Student: The target is a UDP-glycosyltransferase domain-containing protein from Malus, possibly just one domain. Its sequence: MEQSKGRRVILFPLPFQGHINPMLELANILHSKGFSIAILHTNFNSLNPLTRNPYFTYHSIPVDLTETEVSFKDFTVLLSILNAKCVEPFRECLSGLLSDDVNSEDPIACLISDPLFNFTRSVAESFKLPRIVLRTGGAASFAVYAAFPLLKEKGYLPILD

The starting binder, a nanobody: EVQLVESGGGLVQAGESLRLSCAASGSLEDARLVGWYRQPPGKQREGVAAILWNGDAVYAESVKGRFAISKANAKNTVYLQMNSLRPEDTAVYYCKVDQGGRSYWGQGTQVTVSS

Numbering sequentially along each chain, where is the site?

Tutor: It centers on the target's acidic loop from S99 to D106, with L98, F127, K128 and the N-terminus nearby. Every structure and binding effect here is computed, not measured in a laboratory.

Student: The first step changes the binder's CDR3: R102L.

Tutor: Predicted affinity is about the same, so the starting design stays. Arginine sits near the like charge of target R7. Leucine removes that charge but hardly reaches R7, apparently offering little in return.

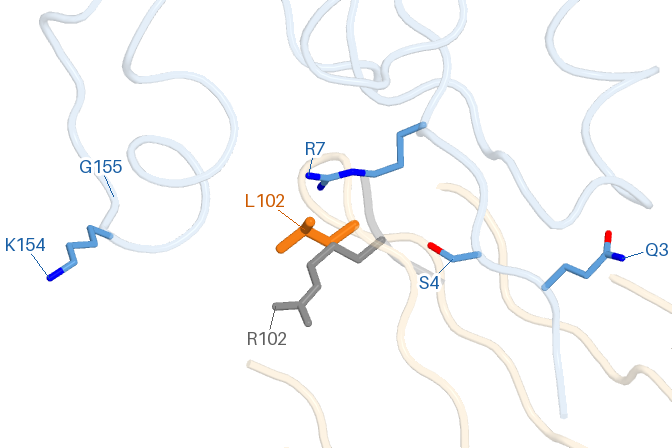
R102L near target S4 and R7, with old side chains gray, new ones orange and target residues blue. The close-ups each come from a single predicted structure, whose polar contacts are dashed; only those that persist from model to model count as bonds in the text.

Student: What about D30L, W53M, R102N and S103N together?

Tutor: They are far inferior by the score, with no reliable binding pose. Originally, CDR2's W53 lies against target L98 and F127, and S103 against target P107. Losing the aromatic ring may hurt, but no change is isolated.

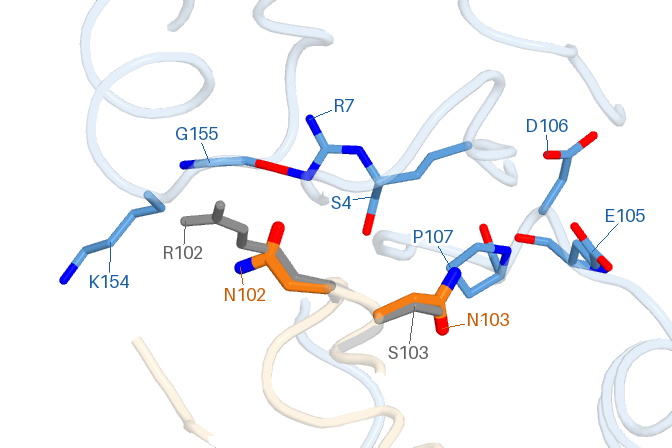
R102N and S103N overlaid on the earlier pose, near target R7 and P107.

Student: And R32D, A50Y, L52K and G101Y?

Tutor: Predicted affinity is much lower, and the pose is uncertain. CDR1's R32 rests on target L98, F127 and K128, forms a salt bridge with D101 and hydrogen-bonds to I108's backbone. Short, acidic aspartate is unlikely to manage that, though the other changes may contribute.

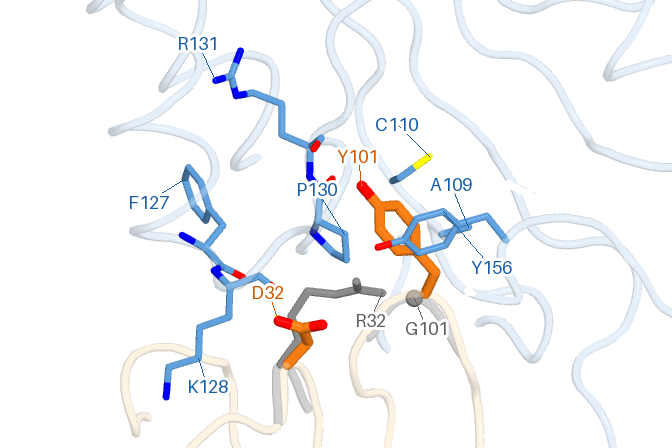
R32D and G101Y overlaid on the earlier pose, near target F127, K128 and P130.

Student: G100R alone, in CDR3?

Tutor: It is predicted to destabilize the complex severely, leaving no dependable pose. Glycine only grazes target P130 and Y156, so perhaps space is tight or the loop needs its flexibility.

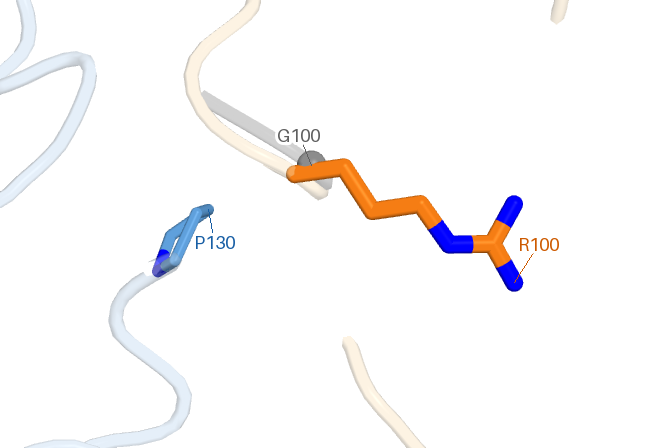
G100R beside target P130.

Student: How do E29N, A31H, R32K and D98E fare?

Tutor: By the score they are far inferior, with no clear placement. Lysine keeps R32's charge but lacks its branched hydrogen-bonding tip, and glutamate keeps a negative charge that sat near target D101. Either could matter.

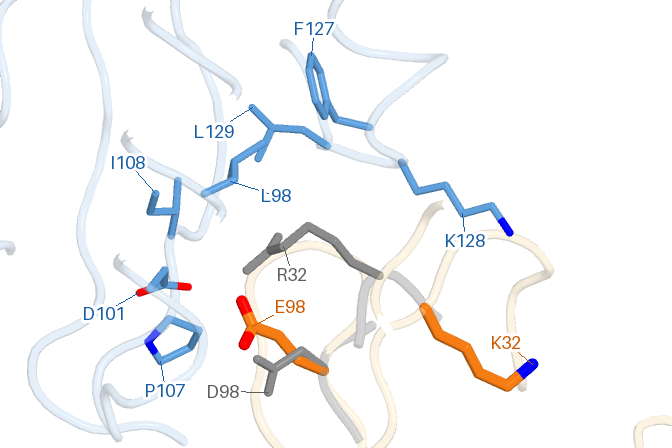
R32K and D98E overlaid on the earlier pose, near target D101 and F127.

Student: Next are D98I and R102W, both in CDR3.

Tutor: Predicted affinity is higher, making this the best design so far. Isoleucine replaces an acid near target D101 and contacts P107. Tryptophan spreads over target Q3, S4, K5 and G155, hydrogen-bonding to G155's backbone. Both trade likely repulsion for packing, so the credit cannot be divided.

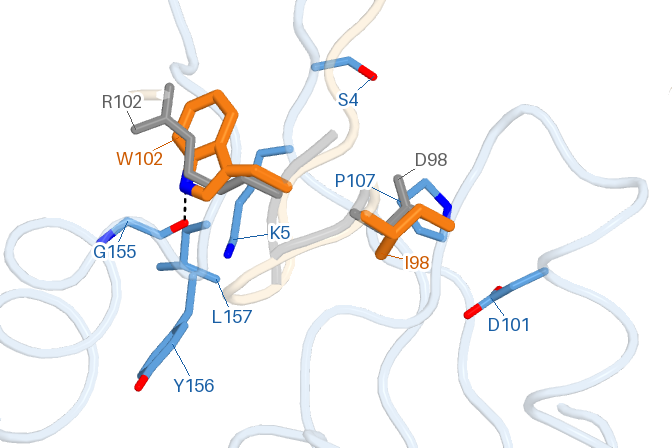
D98I and R102W near target K5, P107 and G155.

Student: From that design, R32S?

Tutor: Predicted affinity is far lower, and the pose becomes unreliable. This change isolates R32: serine is presumably too short to cover target L98 and F127, and has no charge to pair with D101.

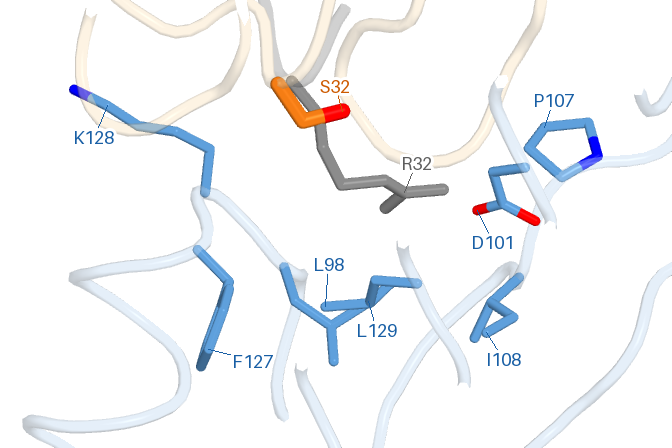
R32S near target L98, D101 and F127.

Student: R32T with L33G?

Tutor: The pair is predicted to destabilize the complex greatly, with no trustworthy pose. Threonine probably shares serine's shortcomings, while glycine removes the side chain resting on target V102.

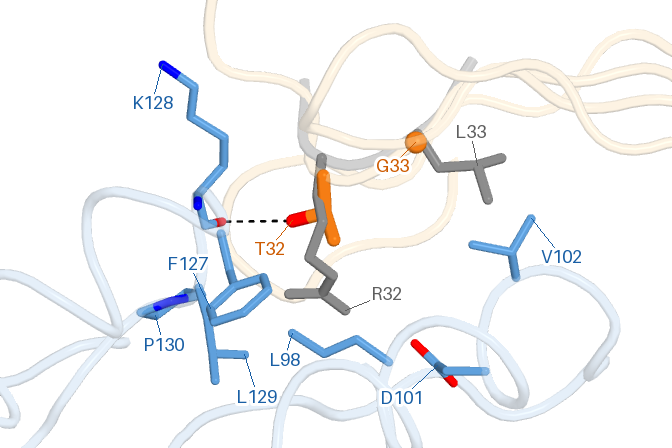
R32T and L33G near target V102 and F127.

Student: What do G100F and Y104M do?

Tutor: They are much inferior by the score, with placement unresolved. Phenylalanine again puts bulk at binder position 100, consistent with crowding, but the tyrosine lying against target Q3 is also gone.

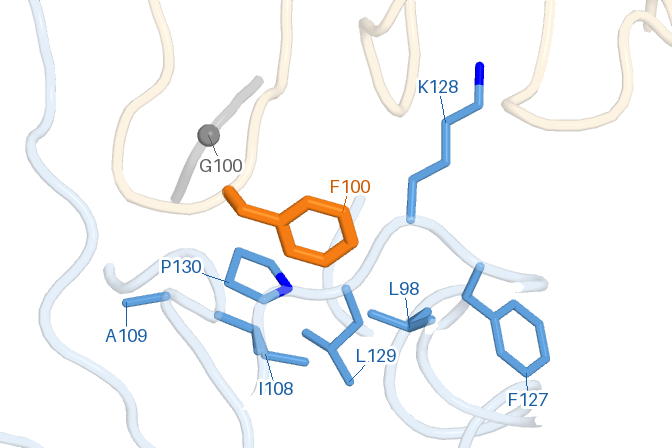
G100F near target F127 and P130.

Student: E29P and D30S, in CDR1?

Tutor: Predicted affinity is essentially unchanged, so neither is kept. Proline preserves the backbone hydrogen bond to target K128. Serine gives up the salt bridge D30 makes with that lysine in this design, suggesting it is dispensable.

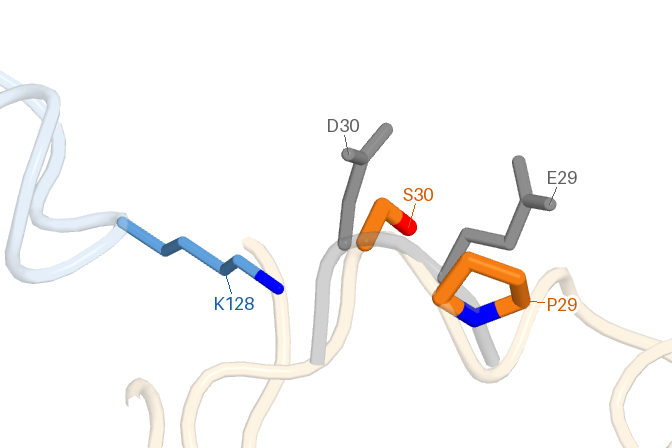
E29P and D30S beside target K128.

Student: D30G with R32L?

Tutor: Here predicted affinity is much lower, without a convincing pose. Leucine is hydrophobic but cannot supply arginine's salt bridge or side-chain hydrogen bond. That seems a likelier cause than losing D30's charge, though glycine could also loosen the loop.

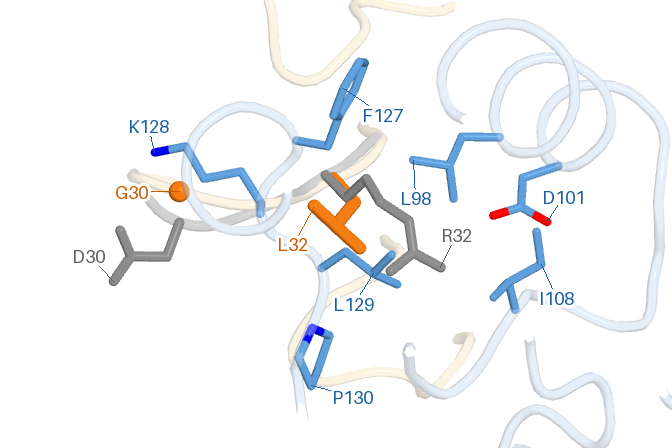
D30G and R32L overlaid on the earlier pose, near target L98 and K128.

Student: Now E29S, D30E, L33R and D56K.

Tutor: These are predicted to stabilize the complex, and all four enter the best design so far. Position 33 goes from touching target V102 to hydrogen-bonding with the backbones of D101 and V102. K56, where aspartate had no lasting contact, pairs with target D100. E30 keeps the K128 salt bridge, while S29 loses the backbone bond there.

Other contacts shift: R32 loses its bridge to target D101, K96 loses its bond to target S104, and framework Y37 moves from target V102 to S104. Added positive charge plausibly suits this acidic loop, but the gain belongs to the set.

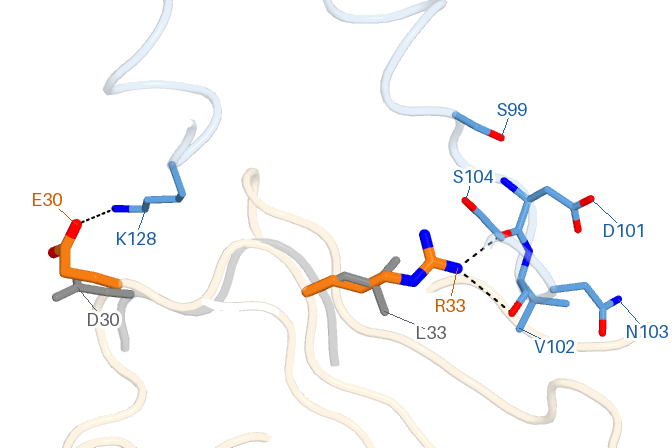
L33R and D30E near target D101, V102 and K128.

Student: Then S29K, A50Y, L52N and V58I?

Tutor: This version is inferior by the score and is dropped. In CDR2, Y50 gains a hydrogen bond to target D100 and I58 shifts from V102 to D100, while N52 loses most of leucine's contact there. R33 exchanges its two backbone partners for target S99, which may outweigh the gains.

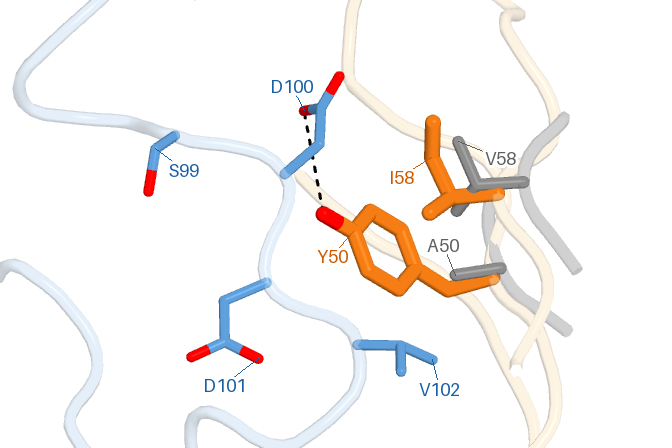
A50Y and V58I near target D100 and V102.

Student: S103G, in CDR3?

Tutor: Predicted affinity is higher, giving a new best design so far. The backbone hydrogen bond with target S4 persists, while R33 now contacts target S104 and framework W105 contacts target E105. Removing the side chain may let the binder settle closer.

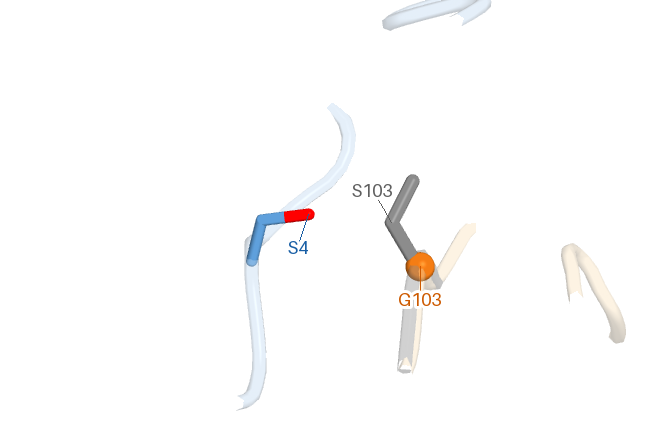
S103G beside target S4, with the old binder overlaid on the new pose.

Student: S29Q, R33E, L52F and Y104W?

Tutor: Together they are predicted to destabilize the complex strongly, and no firm pose emerges. Glutamate cannot donate R33's hydrogen bonds and brings negative charge to the acidic loop. Larger residues against target D100 and Q3 might also interfere.

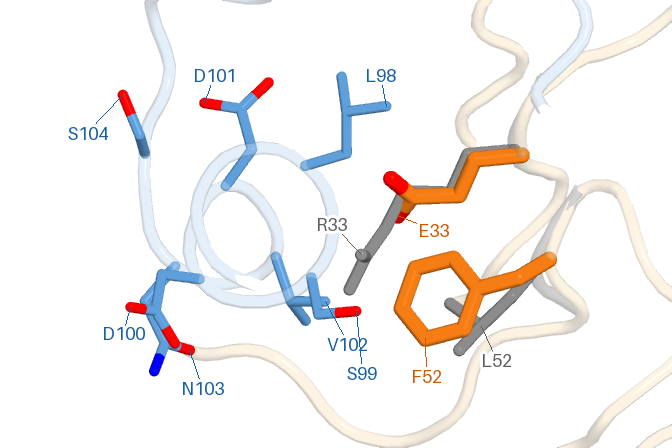
R33E and L52F near target D100, D101 and V102.

Student: E30S, R32L, I98D and G103A?

Tutor: Predicted affinity is far lower, with the pose in doubt. R32 now pairs with target D106, and I98 lies against that same acid. Leucine forfeits the bridge and aspartate probably adds repulsion, though their effects cannot be separated.

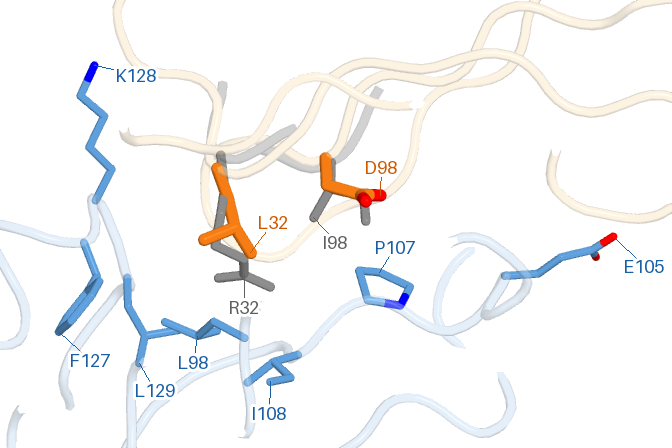
R32L and I98D near target L98, P107 and F127.

Student: And E30S by itself?

Tutor: It is about level by the score and is not kept. The salt bridge to target K128 disappears, while G101 and W102 gain contacts with target R7. The bridge again looks optional, though those gains might compensate.

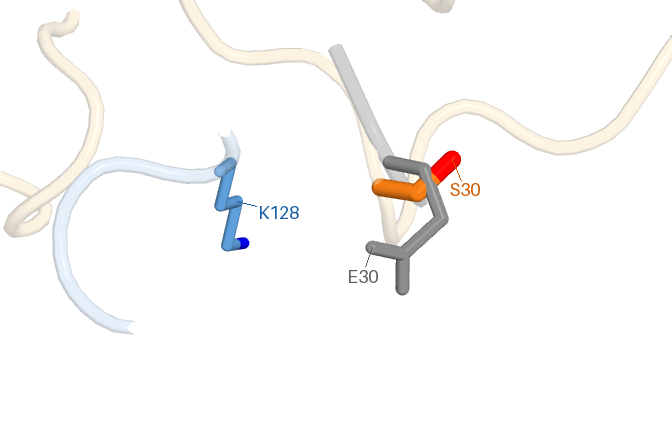
E30S beside target K128.

Student: Which design is best overall?

Tutor: The one carrying E29S, D30E, L33R, D56K, D98I, R102W and S103G. It is far superior to the start by the score, with moderate confidence in the modelled interface.

Its sequence: EVQLVESGGGLVQAGESLRLSCAASGSLSEARRVGWYRQPPGKQREGVAAILWNGKAVYAESVKGRFAISKANAKNTVYLQMNSLRPEDTAVYYCKVIQGGWGYWGQGTQVTVSS

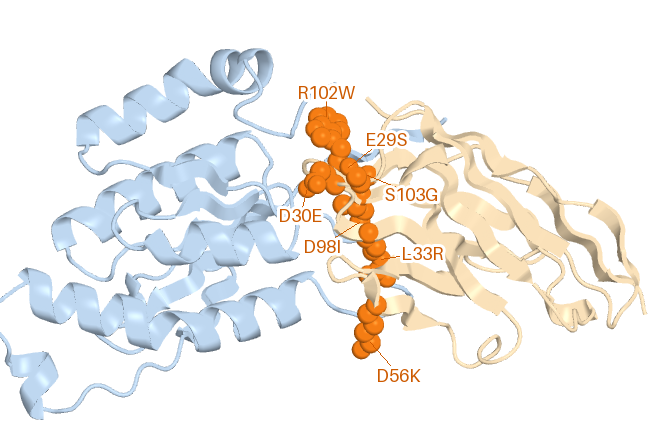
The final complex, with the target pale blue, the binder pale orange and side chains differing from the start as orange spheres.

Student: What does this target want from a binder?

Tutor: The predictions favor arginine at binder position 32, long enough to cover target L98 and F127 while reaching an acid and I108's backbone. W53 shares that hydrophobic patch. Facing the acidic loop, they favor basic R33 and K56 and hydrophobic I98, although each arrived alongside other changes.

In CDR3, they favor a broad aromatic at 102, which ends up against target Q3, K5, P158 and I159. The flanking glycines, 101 and 103, bond backbone to backbone with target G6 and S4. Positions 29 and 30 appear more tolerant.

They argue against replacing R32, adding bulk at G100 and, less certainly, aiming acids at the target's acidic loop.